The target was a Tyr recombinase domain-containing protein: MSLSAYDEGGRRKYLSLAEGKRFIERSCVLPLREQLFCKLLYFSGCRISEALSLTLNDIDFEENYLRVRTLKQRSKATVRRIPVPQELAKKLEENATDDGKLWNFSRTTAWREVKLVMLVSEIYGPQASPKGLRHGFGVRCALAGIPVTQIQDWMGHSSVETTAIYLDVRDGEERELMSRTWNFIEK

The starting minibinder was: MKFWTDKEKDEALDKLYKRLLEKAEEKGVVDDGEDGEEEADDIIDDNHDELEEIVEKSKGKDEDVVYEAIADFLRKKGYNKLAKVLLE

A model of the two together, with the target as the first chain:
């Protein structure tokens, strides 16, 4: 597997901005807890396994951020801080189970629920999975002009080269950016 | 019947995925050698159904037998480094 936002056939591995919007909008087909899981993946960019391991103790409700444990890297365990929308944090708190867990479903169920929302969102191809949400987050951050080292920290990448693939991922979004220069002709 | 309960299957899958991610991060399994955890996560995502099927068919087998079956699958897909570290 090569480090690229595109597969060998040039297909996106990430959700476009429009696809991400549809994914969020159509997540409402799921029960509330599963809907919140999908939103958490979208807004945080964390790995599906990381999201599944979160508990209430991993959320700071005063400042609205997640504490996500990065898997051990050269004998160092690190925790990264990912800001999330206040409304999402509030809903997670309101819907936690009595023992402080956020979720009561397996990775297999979570994966299938994400795939269902992809289907009803009319998202097809290699990006139609939890991987596409995570890479889509990286792309959204890059398009928003977030410094690559901040993106690296939020995504838990050990190397900036891994994160840098999102800086080159502008084909569809590059058209939007380039279109700003066409205003010369149209106005 | 020989089939897992849904809970037993999910626990076995969670254990497998945790091992793959930890081993990949520890060893730097990717082709470019930069971020093994990220690459392993992508490989798991790309092969989710096949991995689940292998685990489901492995009810009652020792972990070593299950990991060998997973490693055989990974090698056939060309993920030779990940297959190697899974067994270590």
């Amino acid at each position: 597997m090569s480090l690229s936002a595109y597969d060998e056939g040039g297909r996106r591995k990430y959700l476009s901005l429009a696809e991400g919007k549809r994914f969020i909008e159509r997540s409402c087909v799921l029960p509330l807890r599963e809907q919140l899981f999908c939103k958490l993946l979208y807004f945080s960019g964390c790995r599906i396994s990381e999201a599944l391991s979160l508990t209430l103790n991993d959320i700071d409700f005063e400042e609205n951020y997640l504490r996500v444990r990065t898997l051990k890297q050269r004998s160092k365990a690190t925790v990264r801080r990912i800001p999330v929308p206040q409304e999402l944090a509030k809903k997670l708190e309101e819907n936690a189970t009595d023992d402080g867990k956020l979720w009561n479903f397996s990775r297999t169920t979570a994966w299938r629920e994400v795939k269902l929302v992809m289907l009803v969102s009319e998202i097809y191809g290699p990006q139609a999975s939890p991987k596409g949400l995570r890479h889509g987050f990286g792309v959204r951050c890059a398009l928003a002009g977030i410094p690559v080292t901040q993106i690296q920290d939020w995504m838990g990448h050990s190397s900036v080269e891994t994160t840098a693939i999102y800086l080159d991922v502008r084909d569809g979004e590059e058209r939007e950016l380039m279109s700003r220069t066409w205003n010369f002709i149209e106005k | 019947m020989k089939f897992w309960t849904d809970k037993e299957k999910d626990e076995a899958l969670d254990k497998l995925y945790k091992r793959l991610l930890e081993k990949a991060e520890e060893k730097g399994v990717v082709d470019d050698g930069e971020d093994g955890e990220e690459e392993a996560d992508d490989i798991i995502d790309d092969n989710h159904d096949e991995l689940e099927e292998i685990v489901e068919k492995s009810k009652g087998k020792d972990e070593d037998v299950v990991y060998e079956a997973i490693a055989d699958f990974l090698r056939k897909k060309g993920y030779n480094k990940l297959a190697k570290v899974l067994l270590e």

All structures and changes in binding came from computation, not measurement.

## Design 1

The binder received Asp32Glu, Asp45Gln and His48Phe. Asp32 had grazed target Leu3, Asp45 had hydrogen-bonded to target Ser129 and the Lys131 backbone, and His48 had rested against target Thr108 and Trp111.

Predicted binding fell sharply from the start. No reliable pose emerged, so contacts could not explain the loss.

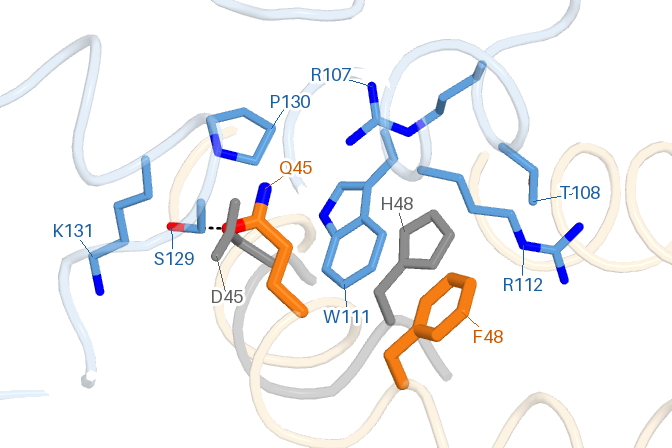
Asp45Gln and His48Phe near target Trp111 and Lys131, with old side chains gray, new ones orange and target residues blue. In every panel, a dashed line is a polar contact in that particular model; the discussion ignores those that don't recur across predictions.

## Design 2

Asp41Glu and Asp45Glu lengthened two acids on the binder's second helix, alongside His48Phe. Asp41 had formed a salt bridge with target Arg107, while Asp45 had bonded to target Ser129.

According to the model, these swaps likely weakened binding. Glu41 and Phe48 kept their predecessors' partners, but Glu45 lost Ser129, perhaps because its extra carbon misplaced the carboxylate.

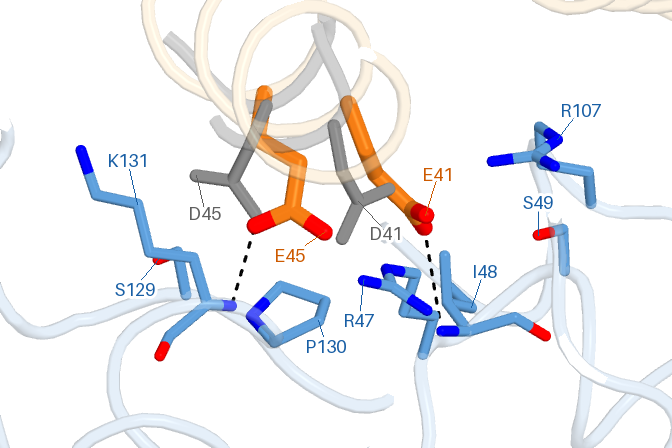
Asp45Glu and Asp41Glu near target Arg47, Arg107, Ser129 and Lys131.

## Design 3

The swaps were Tyr17Arg, Asp35Asn and Glu38Gly. Tyr17 had lain against target Arg107, Asp35 had bonded to the target's Ser158 backbone, and Glu38 had paired with target Arg47 and Arg134.

In the prediction, the binder became less sticky. The pose shifted, Gly38 could form neither salt bridge, and Arg17 set a positive charge beside Arg107. Lost attraction and added repulsion plausibly outweighed its new hydrogen bond to target Thr108.

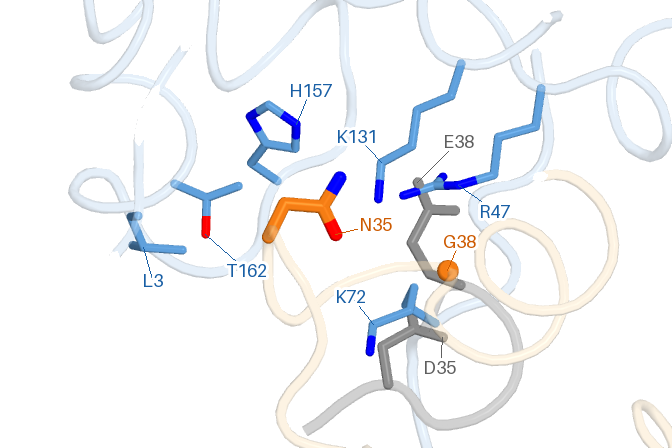
Asp35Asn and Glu38Gly near target Arg47 and His157, with the old binder laid onto the new pose.

## Design 4

Next came Lys9Ser, Asp10Glu and Asp42Gln. Lys9 had sat near the like-charged target Arg112, while Asp10 and Asp42 had hydrogen-bonded to target Ser106 and His135, respectively.

Relative to the current lead, still the starting binder, computed affinity was about unchanged. Ser9 removed the like-charge pairing and Glu10 also reached target Thr108, but Gln42 lost the His135 bond, so the effects may have cancelled.

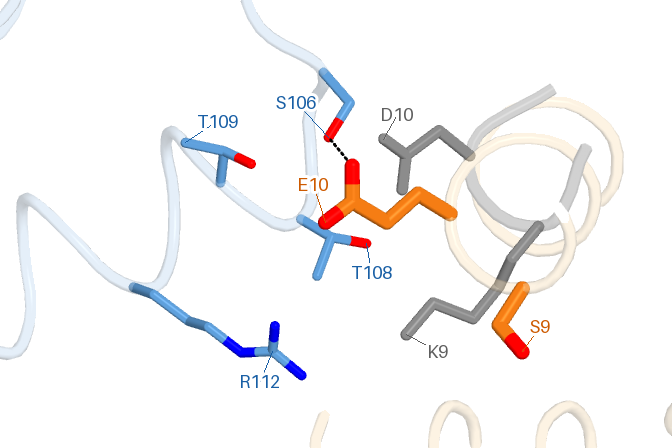
Asp10Glu and Lys9Ser near target Ser106, Thr108 and Arg112.

## Design 5

This design combined Leu21Thr, Asp35Ser and Ile43Lys. Leu21 had brushed target Ser49 and Leu71, Asp35 had engaged target Ser158 and Thr162, and Ile43 had lacked a steady partner.

Predicted binding stayed roughly put. Ser35 gave up those contacts, and in a shifted pose binder Glu38 traded target Arg47 and Arg134 for Lys131. Such a basic surface may offer an acid alternative partners.

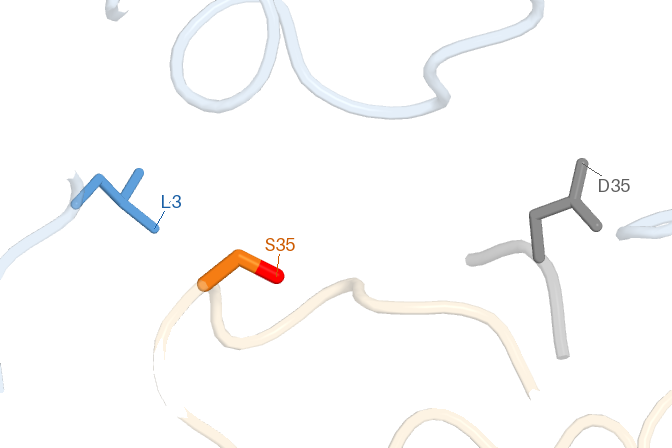
Asp35Ser near target Leu3, with the old binder laid onto the new pose.

## Design 6

Asp41Trp, Asp42Gln and Asp45Met replaced three second-helix acids. Between them, these had engaged target Arg47, Arg107, Ser129, Lys131 and His135.

The model indicated that binding likely diminished greatly, and it found no dependable pose. Removing so much negative charge opposite basic residues was a plausible cause, as was tryptophan's bulk.

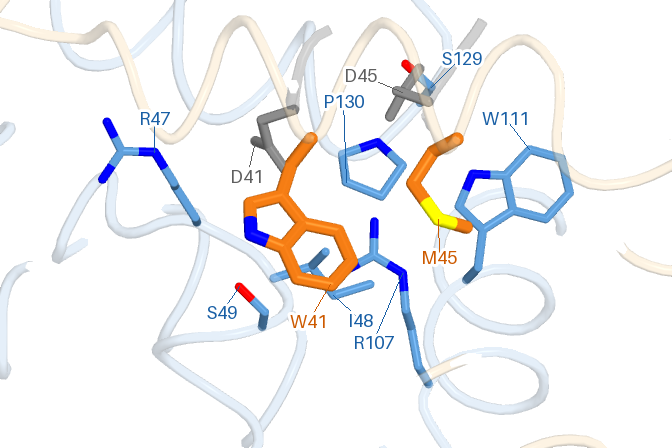
Asp45Met and Asp41Trp near target Arg47, Arg107 and Ser129, with the variant laid onto the earlier pose.

## Design 7

The binder took Glu34Asp, Glu37Val and Asp45Ala. Glu34, in the loop, had hydrogen-bonded to target Ser159, Glu37 had leaned on target Leu71, and Asp45 had held target Ser129 and Lys131.

The modelled binder was about as sticky as before. Val37 kept Leu71, and as the pose moved, binder Asp14 and Asp41 gained hydrogen bonds to target Ser106 and Ser49, respectively. These possibly made up for the bonds lost.

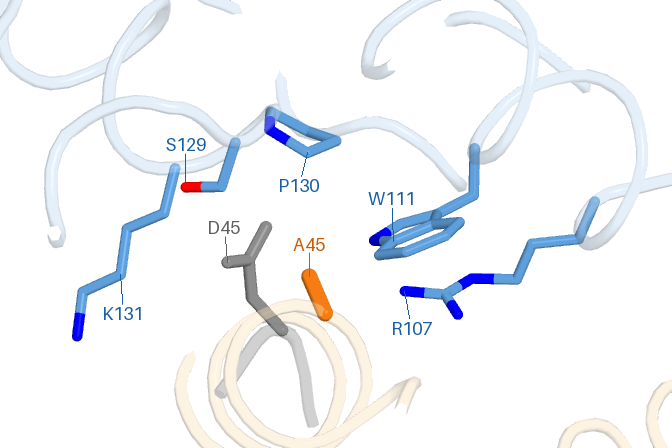
Asp45Ala near target Trp111, Ser129 and Lys131.

## Design 8

Asp35Leu, Asp45Ile and His48Ile made three polar binder positions hydrophobic. The old residues had touched target Ser158, Ser129 and Trp111, respectively.

Against the current lead, predicted affinity was far lower. No trustworthy pose was available to inspect, though these side chains could not have supplied the aspartates' charge or hydrogen bonds.

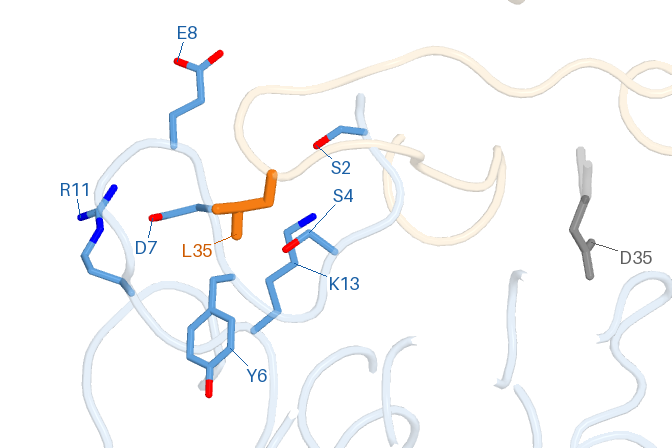
Asp35Leu near target Tyr6, Asp7 and Arg11, with the variant laid onto the earlier pose.

## Design 9

Asp45Ala returned with Glu25Met and Glu37Leu. Both glutamates had touched target Leu71, Glu25 only lightly, and Asp45 had bonded to target Ser129 and Lys131.

Computed binding went down. The pose shifted, and neither Met25 nor Leu37 found steady contact. Since Design 7 had tolerated Ala45, its different companions probably mattered here.

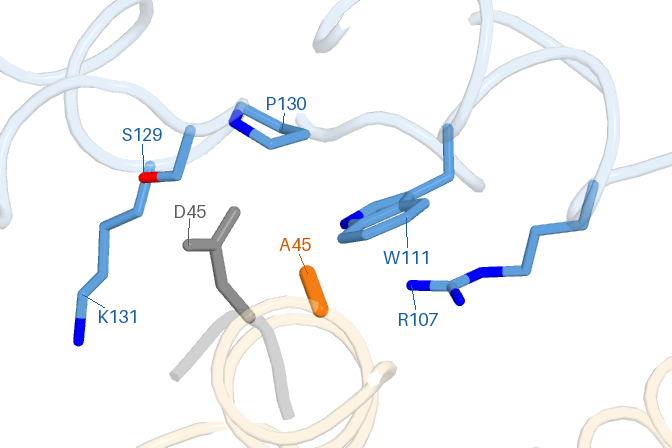
Asp45Ala near target Arg107, Trp111 and Ser129.

## Design 10

The swaps were Lys9Trp, Asp42Gln and His48Trp. Lys9 had neighboured target Arg112, Asp42 had met target Lys131 and His135, and His48 had covered target Thr108 and Trp111.

By the model's account, binding likely became much weaker, and the binder could not be placed with confidence. Gln42 had been tolerated in Design 4, which cast suspicion on one or both bulky tryptophans.

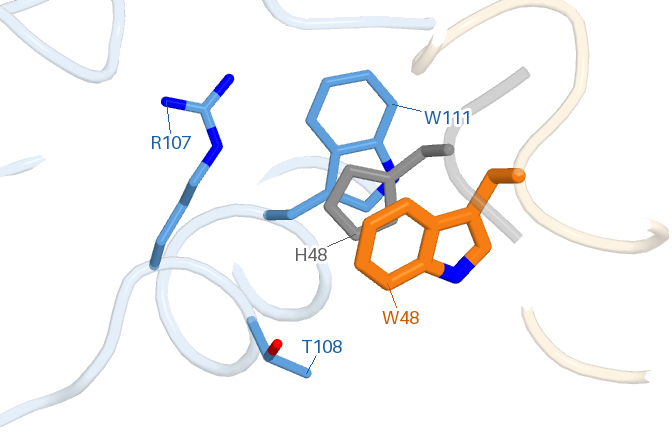
His48Trp near target Arg107, Thr108 and Trp111.

## Design 11

Tyr17Arg, Asp35Arg and Asp45Met altered binder residues that had contacted target Arg107, Ser158 and Ser129, respectively.

Together they left the binder far less sticky in the prediction. There was no reliable pose, but adding arginines while removing acids probably suited this positively charged site poorly.

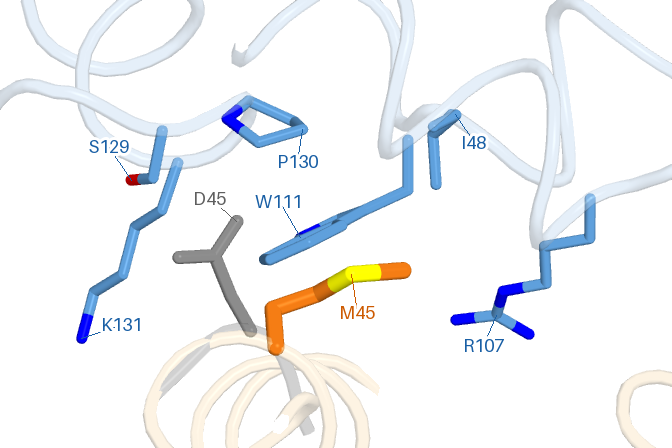
Asp45Met near target Trp111, Ser129 and Lys131.

## Design 12

This design carried Glu25Val, His48Phe and Ser58Leu. Glu25 had skimmed target Leu71, Lys72 and Gln73, His48 had lain on target Thr108 and Trp111, and Ser58 had made no lasting contact.

Predicted affinity was raised, and this became the current lead. In a shifted pose, Val25 nestled against Leu71, Phe48 extended its packing to target Arg112, and binder Asp14 bonded to target Ser106. Leu58 remained without a partner. Better nonpolar packing was a reasonable explanation, but Phe48 had also appeared in Designs 1 and 2 and could not take the credit alone.

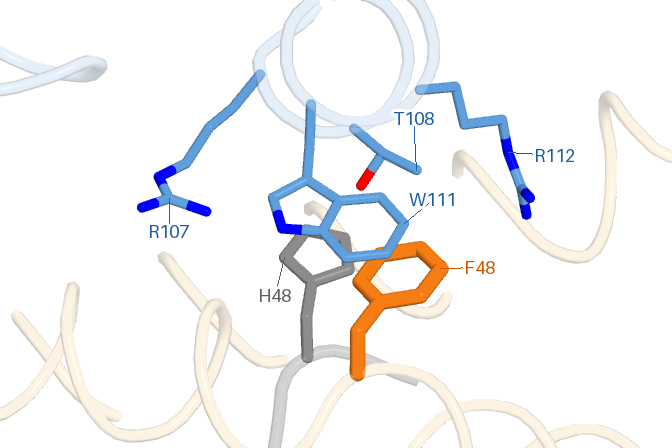
His48Phe near target Thr108, Trp111 and Arg112.

## Design 13

Lys23Arg, Glu37Gln and Val66Ile were added to the new lead. Only Glu37 had made steady contact, hydrogen-bonding to target Ser49 while lying near the negatively charged target Glu50.

Modelled binding went up, and all three swaps were carried forward. Gln37 kept the Ser49 bond, added one to the target's Leu71 backbone and packed against target Arg47 and Leu71. A neutral amide can donate a hydrogen bond to a backbone carbonyl and escapes repulsion from a nearby acid. That made Gln37 the likeliest contributor, although it was not tested alone.

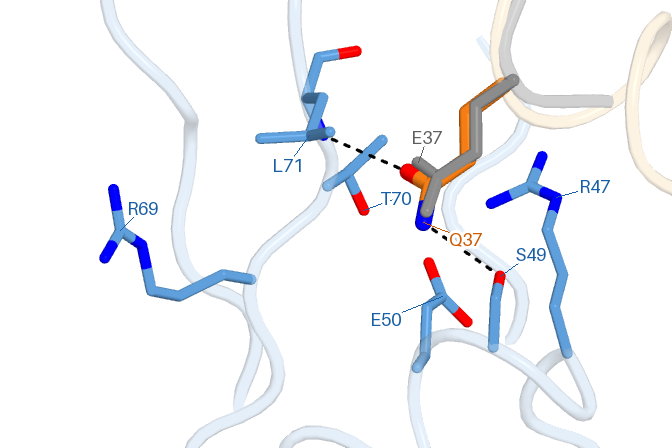
Glu37Gln near target Arg47, Ser49, Glu50 and Leu71.

## Design 14

The binder next received Trp4Glu, Tyr17Phe and Asp32Tyr. In the current lead, Tyr17 had hydrogen-bonded to target Ser49 and pressed against target Arg107, while loop residues Trp4 and Asp32 had lacked steady contacts.

The model suggested that these swaps likely enhanced binding, making this the current lead. Phe17 lost the Ser49 bond but kept Arg107, Tyr32 reached target Met1, and Glu4 found no partner. Binder Leu21 now rested on Ser49, and binder Glu38 gained a salt bridge to target Arg134. These gains may have outweighed the lost hydrogen bonds, which included Gln37's to the target's Leu71 backbone.

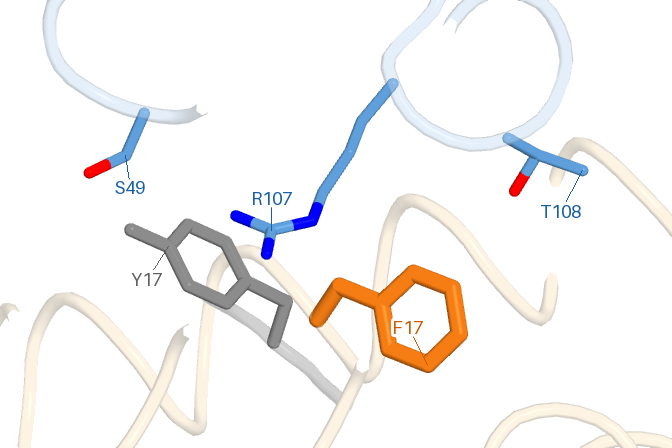
Tyr17Phe near target Ser49, Arg107 and Thr108.

## Design 15

Leu13Thr, Phe17Trp and Leu21Asn changed one face of the binder's first helix. Leu13 had grazed target Thr108 and Arg112, while Phe17 and Leu21 had sat against target Arg107 and Ser49, respectively.

The swaps rendered the binder less sticky in the model. Trp17 hydrogen-bonded to Thr108 and Asn21 to Arg107, but the pose moved, breaking binder Asp10's salt bridge to Arg112 and binder Asp14's bond to target Ser106. The new polar contacts apparently did not repay those losses.

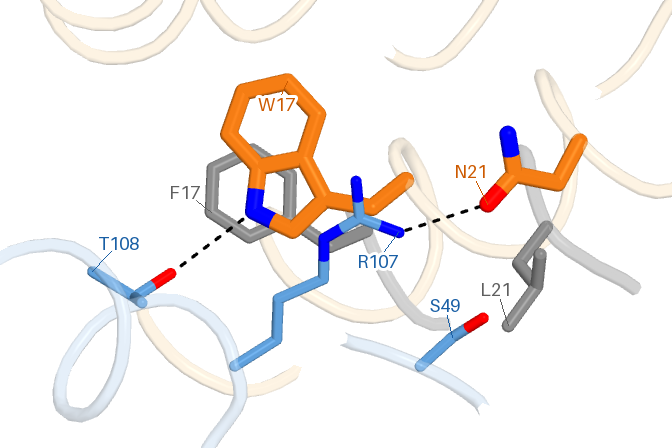
Phe17Trp and Leu21Asn near target Ser49, Arg107 and Thr108.

## Design 16

The swaps were Phe3Tyr, Lys7Glu and Asp49Leu. Phe3 and Lys7 had made no steady contact, and binder Asp49 had only brushed target Trp111.

Relative to the current lead, expected affinity was neither clearly raised nor lowered, so the swaps were not kept. Leu49 settled against Trp111, while Tyr3 and Glu7 stayed unengaged. The contacts did not explain why the added packing brought no gain.

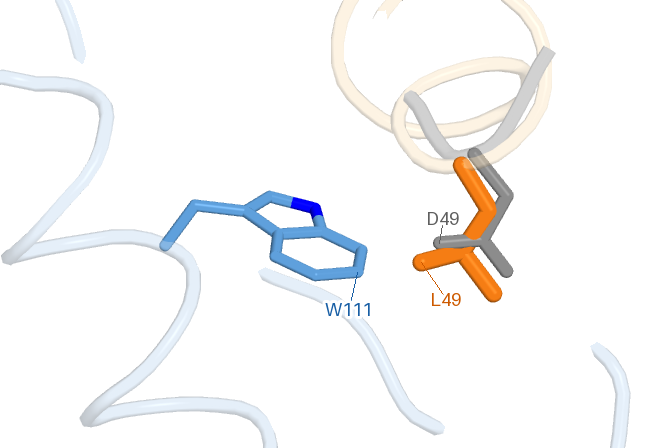
Asp49Leu beside target Trp111.

## What the predictions favored

Design 14 was the best overall, with far better predicted binding than the start. It combined Glu25Val, His48Phe and Ser58Leu with Lys23Arg, Glu37Gln and Val66Ile, followed by Trp4Glu, Tyr17Phe and Asp32Tyr.

Its sequence was: MKFETDKEKDEALDKLFKRLLERAVEKGVVDYGEDGQEEADDIIDDNFDELEEIVEKLKGKDEDVIYEAIADFLRKKGYNKLAKVLLE

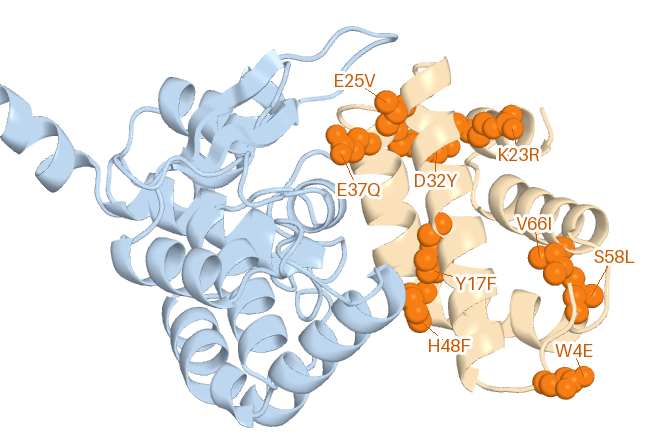
The final complex, with the target pale blue, the binder pale orange and side chains that differ from the start as orange spheres.

The predictions favored an acidic binder face against this basic site. Binder Glu34, Asp35 and Glu38 formed salt bridges within the target's cluster of Arg47, Lys72 and Arg134. Binder Asp41 paired with target Arg107, Asp46 with target Lys131, and Asp10 and Glu52 with target Arg112. Short aspartates at binder positions 14 and 45 supplied hydrogen bonds, and no design that replaced Asp45 improved.

Around those charges, the favored binder had phenylalanine at 17 against target Arg107, phenylalanine at 48 against target Thr108 and Trp111, and tyrosine at 32 against target Met1. Leucine at 21 and neutral glutamine at 37 both met target Ser49.

Because swaps always came in groups, single-position preferences remained inferences. With that caution, the predictions argued against stripping several interface acids, adding arginine opposite basic residues, or introducing tryptophan at binder positions 9, 17, 41 or 48.